The binder covers a patch of the target built mainly from exposed β-strands and the loops beside them, with greasy side chains set among charged ones. The target is the NADH:ubiquinone oxidoreductase intermediate-associated protein 30 domain-containing protein from Puccinia, and the sequence shown may be only one domain of it. The binder is a nanobody.

Target sequence: MIVTHPGLCLFLFSIQLASLAPASLDIRRSNAPVVDDGQAENQDRAGTIKPFLVIFGSANRAWNTENWTEVSDTVRGGQSKAMLKYLDRSDRTAGVSLEGMLDTKTLGGAGFASQVYRHPISLPMADRYSAFFLEVEPVEEGHQGLVRTFTFGARDRPLGSPNESALTYQFDFQLPALVTVQRDSASTKLDQLVRISIPFNKLVPTFRGRPKSDEKPFDPHQITQISFMARSFFNHQSGPFLLNIRRLGLE

Starting nanobody sequence: QVQLQESGGGLVQAGESLRLSCAASGGTSSLYSMGWFRQAPGKEREFVASINLKSGGVYAMDFVKGRFTISRDNSKNTLYLQMNSLKPEDTAVYYCAASLSRYSHVYEGGYNYWGQGTQVTVSS

Co-folded model of the target and the binder:
């Protein structure tokens, strides 16, 4: 799923480029959680094991919303906002919620809000995987008709100086609606989660919000930034949004 | 292994209906979900709808709301897509897909088996 993408996200990533990064490329290693595939979970089906690796949302790699920072169109006088909250503060494996308001009135149809994780993540065996995955809740009928498309972003470029703009690899995805034909009383919320696969080769390299051709493929071995964003696509969506995420990982 | 065969495509006028069928054979007891994708000329393949074969949950993208209905015949391992009120923008090759993953996927990377596709063309 690829949608056209002119919008305000171009400018926000440039402005926030240096604020959370260490001053030196060598220092990033000391601050980053190392994600080791020795904790990869296995999926055994008909004698086939397909490993996947959780980055956030397992007991050993829990979400920590304090490590995420809002970046929104308020830097241009907009009114959009995004928060990242725990779904259950007593169980960090329950996931997080990206929630907020996408305002398109203040900036004439433009609007965006995101939450950004600006800490390096070292994935030394990342070549064993071909995609990110997200586990998300589907949209419930009647509630979530306003904002259905979200943008995943990742950076794989170390920053050379604090003020340098950086390439961001982006993937737009739409949440499906859950339309239940028959209710099973044994069904759980975990059974209703939807897995979104974000192949590394489908990530669109962008610089200041514009696609940039002729860039090398995304390299997952050392991620320097992750983001979740709601954006208007120039007045195509607006209003309250909710994206519930259980896990982020590689597959 | 699992083989999927679509049928039911064709040329129709805007406002008409079509019913697509997908017959699944081979190893089908291992499947967790089946669904429909579509690919318009020059576009990426996009998710339309799916059904989780274990829970019965149906997932659908917003653009099909009220017009398309996914269903299956449990006794025949056949998946259906009833498409009503067709519009020219529904013109695409429609693909049946099936997944071994216990997770419900809405992007093509989560599906292990694919049919050859059936063309649906909606003229105005």
């Amino acid at each position: 799923m690829i949608v056209t993408h002119p919008g305000l996200c171009l400018f926000l990533f440039s402005i926030q480029l240096a604020s959370l990064a260490p001053a030196s490329l060598d220092i990033r290693r000391s601050n980053a959680p190392v994600v080791d595939d020795g904790q990869a979970e296995n999926q055994d089906r008909a004698g086939t094991i397909k490993p996947f690796l959780v980055i956030f949302g397992s007991a050993n790699r829990a979400w920590n919303t304090e490590n995420w920072t809002e970046v929104s169109d308020t830097v241009r006088g907009g009114q959009s906002k995004a928060m990242l909250k725990y779904l259950d503060r007593s169980d960090r494996t329950a996931g997080v919620s990206l929630e907020g308001m996408l305002d398109t009135k203040t900036l004439g149809g433009a609007g965006f809000a995101s939450q950004v994780y600006r800490h390096p993540i070292s994935l030394p065996m990342a070549d064993r995987y071909s995609a990110f995955f997200l586990e998300v809740e589907p949209v419930e009928e009647g509630h979530q008709g306003l904002v259905r498309t979200f943008t995943f972003g990742a950076r794989d470029r170390p920053l050379g100086s604090p003020n340098e703009s950086a390439l961001t690899y982006q993937f737009d995805f739409q949440l499906p609606a859950l339309v239940t034909v028959q209710r099973d009383s044994a069904s759980t919320k975990l059974d209703q989660l939807v897995r979104i696969s974000i192949p590394f080769n489908k990530l669109v390299p962008t610089f200041r919000g514009r696609p940039k051709s002729d860039e090398k493929p995304f390299d997952p071995h050392q991620i320097t930034q992750i983001s979740f964003m709601a954006r208007s696509f120039f007045n195509h969506q607006s209003g309250p949004f909710l994206l519930n995420i259980r896990r982020l990982g590689l597959e | 292994q699992v083989q999927l065969q679509e049928s039911g495509g064709g040329l129709v006028q805007a406002g008409e209906s079509l019913r697509l069928s997908c017959a699944a054979s081979g190893g089908t007891s291992s499947l967790y979900s089946m669904g429909w994708f579509r690919q318009a000329p020059g576009k990426e393949r996009e998710f339309v709808a799916s059904i989780n074969l274990k829970s019965g949950g149906v997932y659908a993208m917003d653009f099909v709301k009220g017009r398309f209905t996914i269903s299956r015949d449990n006794s025949k391992n056949t998946l259906y897509l009833q498409m009503n009120s067709l519009k020219p923008e529904d013109t695409a090759v429609y693909y049946c897909a099936a997944s071994l993953s216990r997770y419900s996927h809405v992007y093509e990377g989560g599906y292990n088996y694919w049919g050859q596709g059936t063309q649906v063309t909606v003229s105005s």

Residues are numbered sequentially along each chain as shown. Every verdict on binding below came from a model's calculation, as did every structure; nothing was measured.

In the starting model, the nanobody's CDR2 ran beside a target strand, where binder Val58 and Ala60 made backbone hydrogen bonds to target Val179 and Ala177. Binder Tyr59 lay over target Pro138, Leu178 and Val194. In CDR3, binder Ser104 and Val106 made backbone hydrogen bonds to target Arg195, while Tyr107 rested against target Phe171 and Ile196. Two framework salt bridges flanked this core: binder Glu44 with target Lys202, and binder Asp62 with target Arg148.

The starting nanobody was the first template. Each candidate was compared with the template of the moment, and replaced it only if it ranked better.

## Candidate 1: S101F with R102Y

This pair of CDR3 swaps was predicted to be strongly deleterious, and the template stayed as it was. Binder Ser101 and Arg102 had each made only light contact with target Gln43. With Phe101 and Tyr102 in their place, the model did not settle on a reliable placement, so the new contacts cannot be read. Two bulky aromatic rings may have been hard to fit here, but the swaps came together and neither can be blamed alone.

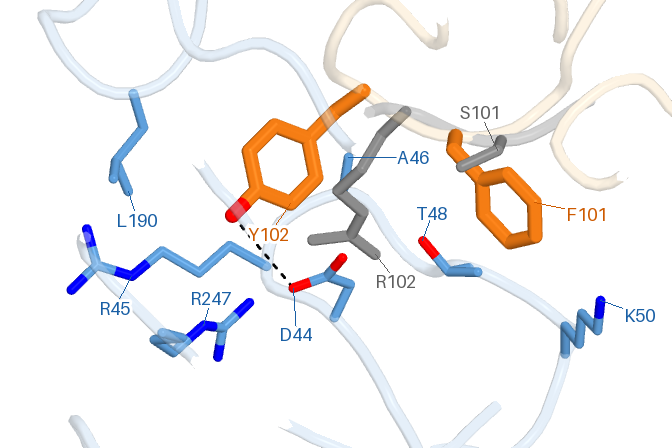
S101F and R102Y in close-up, with the old side chains gray, the new ones orange and target residues, including Asp44, Arg45 and Leu190, blue. Dashes in these pictures mark polar contacts in a single prediction; the text follows the consensus of the predictions, so the two can differ.

## Candidate 2: S55T

Swapping this CDR2 serine for threonine ranked better by the model, and S55T was carried into the template. Binder Ser55 had lightly touched target Gln182 and Ser187. Thr55 kept both contacts and added a light one to target Asp191. The likely reason is modest: threonine is slightly larger than serine and still polar, so it could cover a little more of the surface.

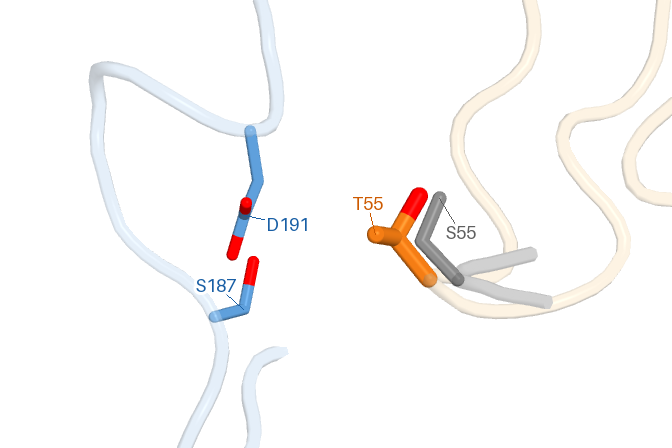
S55T in close-up, with target Ser187 and Asp191.

## Candidate 3: V58A

At the centre of CDR2, this swap made the nanobody far less likely to bind, by the model, and it was dropped. Binder Val58 had made backbone hydrogen bonds to target Val179 and Thr180 and had pressed its side chain against both. No dependable arrangement emerged for Ala58, so the loss cannot be traced contact by contact. Alanine's smaller side chain probably offered too little nonpolar surface at this spot.

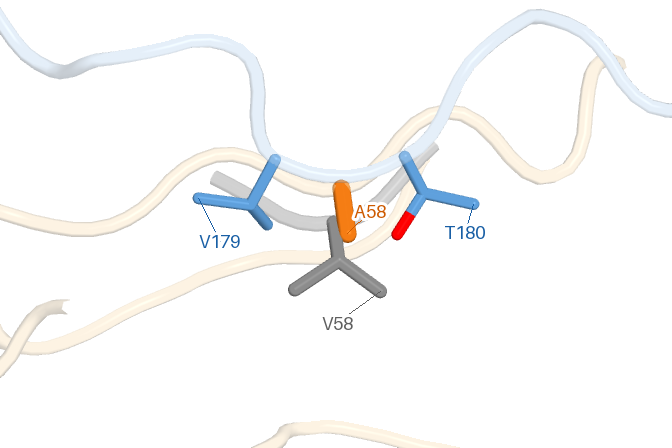
V58A in close-up, with target Val179 and Thr180.

## Candidate 4: S30G

This CDR1 swap was predicted to be neutral, and the template was kept. Neither binder Ser30 nor Gly30 held a lasting contact with the target, which probably explains the small effect. Elsewhere, binder Thr55 came to rest against target Asp191, while binder Val58 lost its side-chain contact with target Thr180.

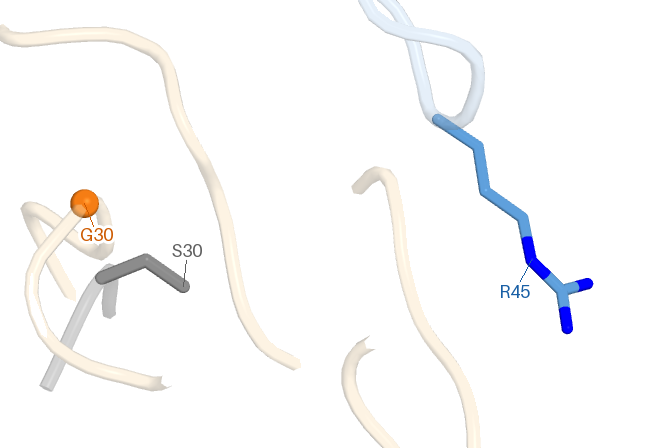
S30G in close-up, with target Arg45.

## Candidate 5: Y103M with S104T

Predicted affinity rose with these two neighbouring CDR3 swaps, and both entered the template. Binder Tyr103 had lain against target Glu41, Glu135 and Arg195 and had hydrogen-bonded to target Arg247. Met103 gave up that hydrogen bond and the Glu41 contact, kept Glu135 and Arg195, and added target Leu193 and Val194. Binder Thr104 preserved the backbone hydrogen bond that Ser104 had made to target Arg195. The new nonpolar contacts may have helped, but the result belongs to the pair and cannot be divided between them.

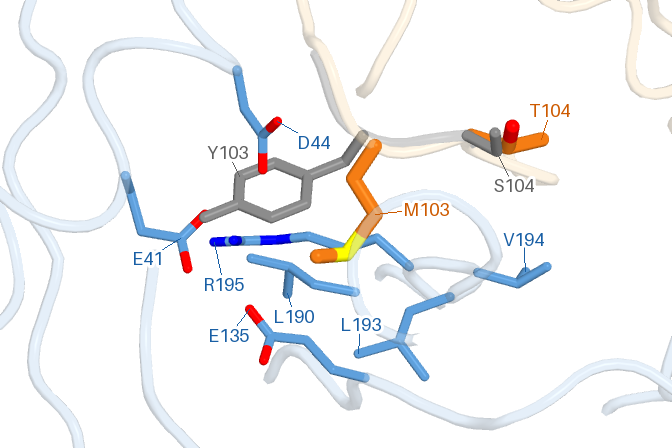
Y103M and S104T in close-up, with target residues including Glu135, Leu193, Val194 and Arg195.

## Candidate 6: S30G on the newer template

Tried again in CDR1 now that CDR3 had changed, S30G ranked about level with the template and was not carried forward. Binder Ser30 had only brushed target Ala46, and Gly30 had no lasting contact. With so little at stake on either side of the swap, a neutral prediction is unsurprising.

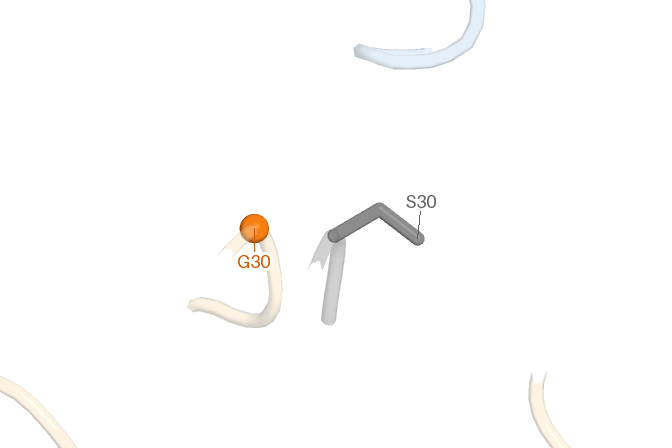
S30G in close-up on the newer template, with no target residue close enough to be drawn.

## Candidate 7: L100M

In CDR3, exchanging leucine for methionine was predicted to leave binding essentially unchanged, so the template stood. Binder Leu100 had made slight contacts with target Gln43, Asp44, Arg45 and Ala46, whereas Met100 lay more firmly against Arg45. Binder Tyr59 meanwhile lost its contact with the side of target Gln192. Leucine and methionine are both nonpolar and similar in size, which probably made them interchangeable here.

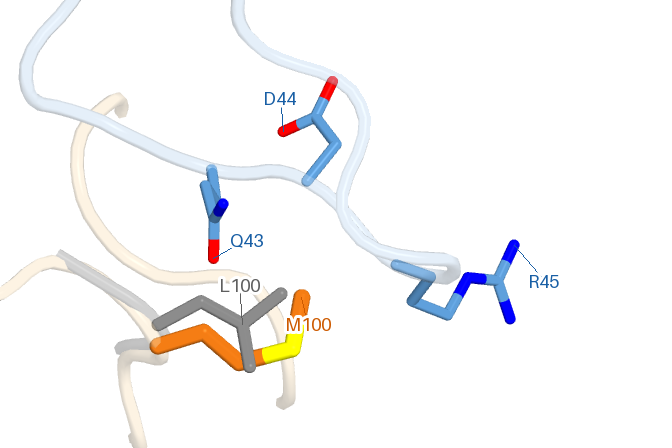
L100M in close-up, with target Gln43, Asp44 and Arg45.

## Candidate 8: Y59D

Predicted affinity fell sharply with this CDR2 swap, which was rejected. Binder Tyr59 had covered target Pro138, Leu178, Gln192 and Val194 while its side chain hydrogen-bonded to the backbone of Gln192. The model gave no trustworthy placement for Asp59, so its actual contacts remain unknown. Aspartate is small and charged, and probably could not replace a broad aromatic ring over a largely nonpolar patch.

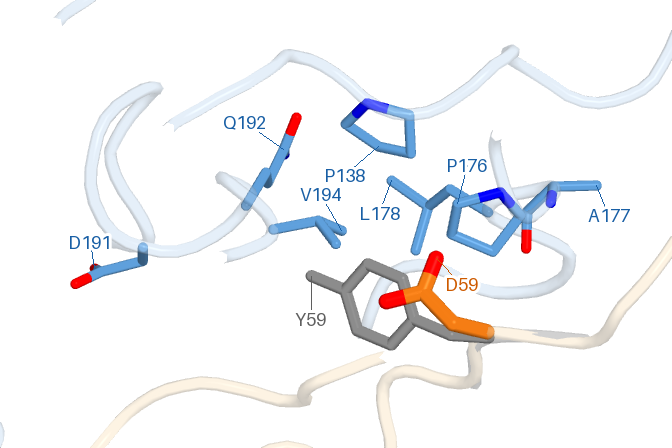
Y59D in close-up, with the variant laid onto the earlier design's pose and target residues including Pro138, Leu178, Gln192 and Val194.

## Candidate 9: N112F

Late in CDR3, this swap was predicted to weaken binding greatly, and the template was unchanged. Binder Asn112 had no lasting contact with the target, while Phe112 rested against target Gln43, Asp44 and Arg45. The candidate therefore gained contacts and still ranked much worse. The contacts do not explain this; they show only that added contact is no guarantee of a better prediction.

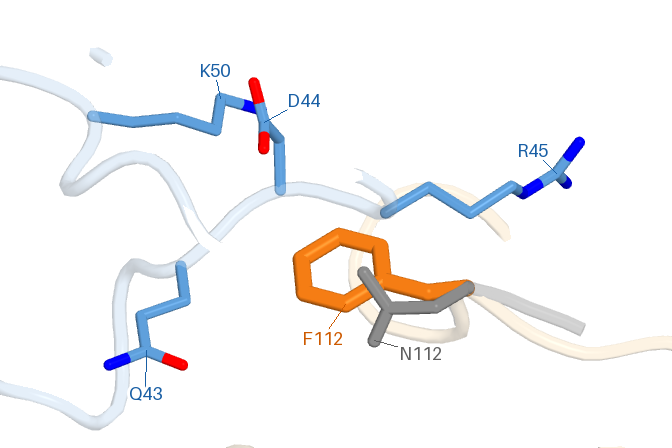
N112F in close-up, with target residues Gln43, Asp44, Arg45 and Lys50.

## Candidate 10: R102I with Y107L

These two CDR3 swaps together ranked far worse, and neither was kept. In the template, binder Arg102 formed a salt bridge with target Asp191, and Tyr107 lay against target Phe171, Phe173 and Ile196. Ile102 merely grazed Asp191, and Leu107 touched target Ser197 instead of the earlier three residues. Binder Thr104 gained a backbone hydrogen bond to target Leu193, which evidently did not compensate. Loss of a charge pair and of aromatic contact both fit the result, but their shares cannot be separated.

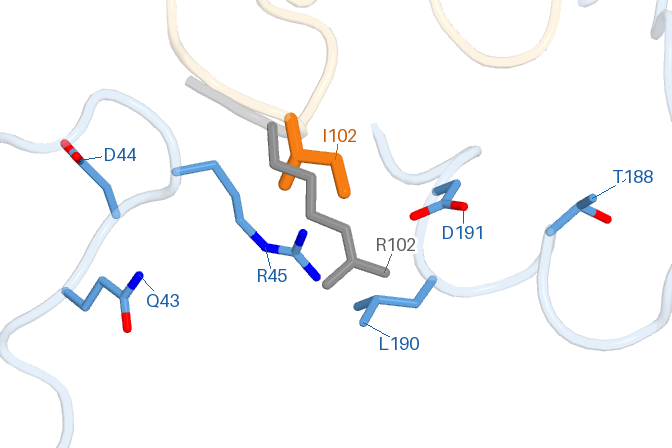
R102I, one of the two swaps, in close-up, with target residues including Asp44, Arg45, Leu190 and Asp191.

## Candidate 11: Y59Q

With glutamine at this CDR2 position, the nanobody was less likely to bind, by the model, and the template was retained. Gln59 kept the side-chain hydrogen bond to the backbone of target Gln192 and still covered Pro138 and Leu178. It lost Tyr59's packing against Gln192 and Val194. Some new contacts appeared elsewhere, including binder Thr55 against target Ser187, while binder Met103 lost target Val194. The hydrogen bond alone was apparently not enough without the tyrosine's broader surface.

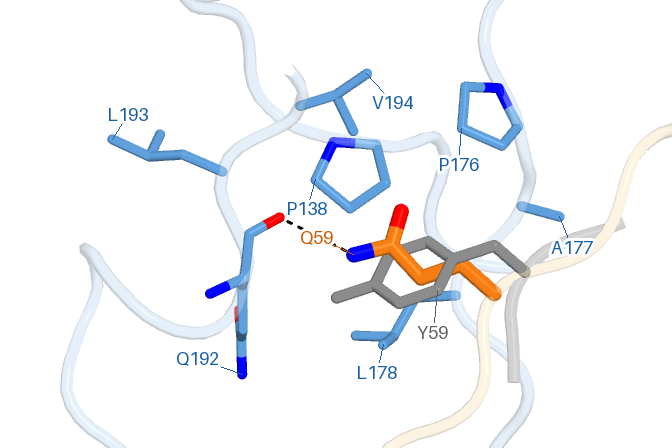
Y59Q in close-up, with target residues including Pro138, Leu178, Gln192 and Val194.

## Candidate 12: Y59L

Leucine at the same position was also predicted to be deleterious, and it was not adopted. Leu59 stayed against target Pro138, Leu178 and Val194 and added Pro176, but it lost both the contact with Gln192 and the hydrogen bond to that residue's backbone. Binder Val106 also lost target Pro176. Leucine supplied nonpolar surface but cannot form tyrosine's side-chain hydrogen bond, a plausible reason for the poorer ranking.

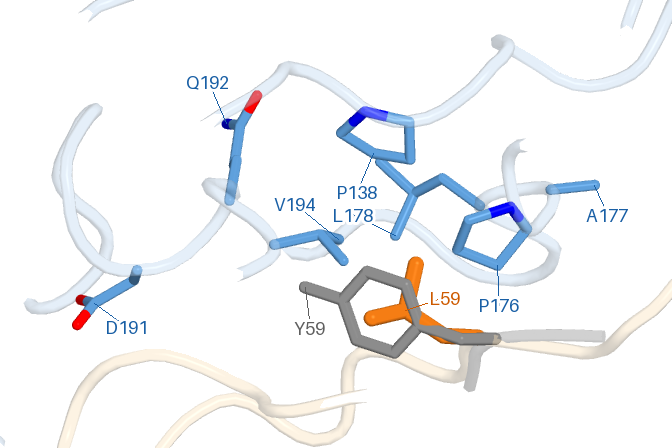
Y59L in close-up, with target residues including Pro138, Pro176, Leu178 and Gln192.

## Candidate 13: M103Q

This CDR3 swap was predicted to be neutral, so methionine remained in the template. Binder Met103 had lain against target Glu135, Leu193, Val194 and Arg195. Gln103 stayed against Glu135 and Arg195 and hydrogen-bonded to both, but gave up Leu193 and Val194. The new polar contacts probably offset the lost nonpolar ones.

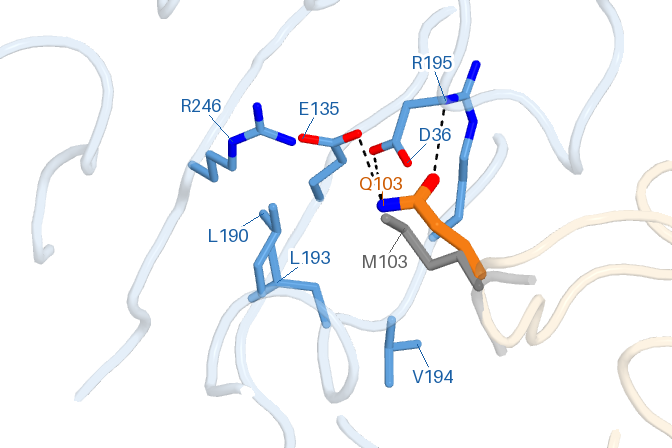
M103Q in close-up, with target residues including Glu135, Leu193, Val194 and Arg195.

## Candidate 14: H105P

Proline at this CDR3 position was predicted to strengthen binding, and H105P joined the template. Binder His105 had rested against target Arg195, while Pro105 made only slight contact with it. Direct contacts therefore do not account for the gain. Proline is a stiff residue and may have steadied the loop, though nothing in the interface confirms that.

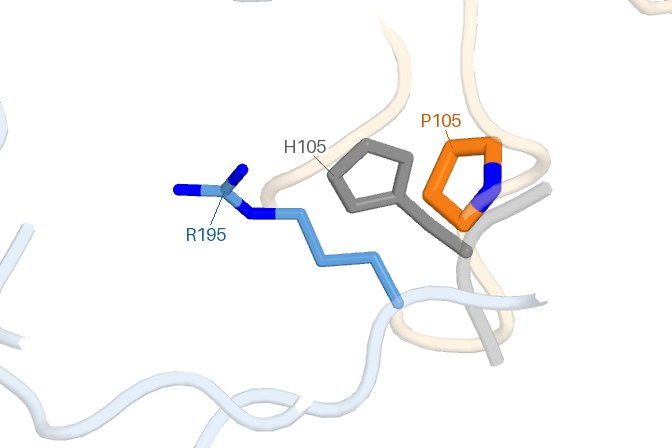
H105P in close-up, with target Arg195.

## Candidate 15: M103T

Shortening this CDR3 side chain was predicted to weaken binding, and the template kept Met103. Thr103 held on to target Leu193 but lost Glu135, Val194 and Arg195. Binder Val106 also lost its contact with target Ile196. Threonine was probably too short to cover the surface that methionine reached.

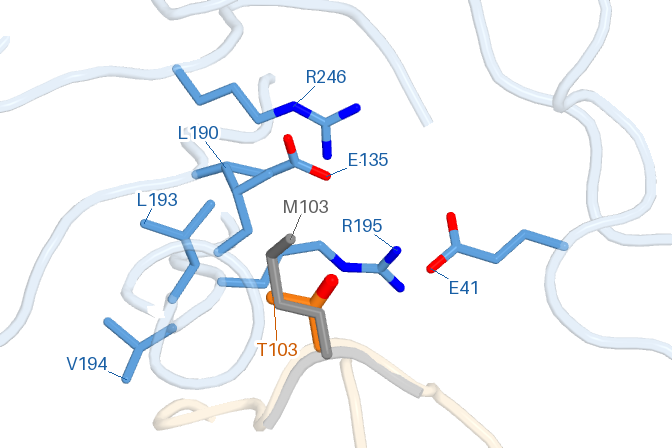
M103T in close-up, with target residues including Glu135, Leu193, Val194 and Arg195.

## The final design

The best design overall was the template formed with H105P. It carried S55T, Y103M, S104T and H105P, and was predicted to bind far better than the starting nanobody.

Final nanobody sequence: QVQLQESGGGLVQAGESLRLSCAASGGTSSLYSMGWFRQAPGKEREFVASINLKTGGVYAMDFVKGRFTISRDNSKNTLYLQMNSLKPEDTAVYYCAASLSRMTPVYEGGYNYWGQGTQVTVSS

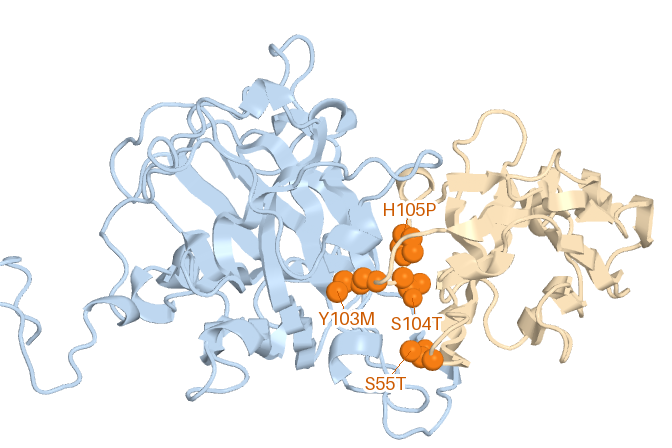
The whole final complex, with the target pale blue, the binder pale orange and the side chains that differ from the start shown as orange spheres.

## What this target wants from a binder

The predictions favor a CDR2 that lies along target Ala177 to Thr180 and fills the neighbouring nonpolar patch. Binder position 58 favored valine over the smaller alanine. Position 59 favored tyrosine, which combined broad contact with a side-chain hydrogen bond to the backbone of target Gln192. Glutamine and leucine each kept only part of that combination and ranked worse, while aspartate ranked far worse. At position 55, threonine was favored over serine beside target Asp191.

In CDR3, position 103 favored a side chain long enough to reach target Glu135 and Arg195. Methionine and glutamine ranked about equally, and threonine fell behind. The benefit of Y103M remains tied to S104T. Proline was favored at position 105 for reasons the contacts leave open. Position 100 accepted either leucine or methionine.

Keeping Arg102 near target Asp191 and Tyr107 near target Ile196 is a sensible default, though the evidence comes from paired swaps. The predictions also advise against phenylalanine at position 112 and against the aromatic pair at 101 and 102. Position 30 appeared tolerant of serine or glycine. The salt bridges from binder Glu44 to target Lys202 and from binder Asp62 to target Arg148 persisted in the final model, but no swap tested them, so their importance is still an open question.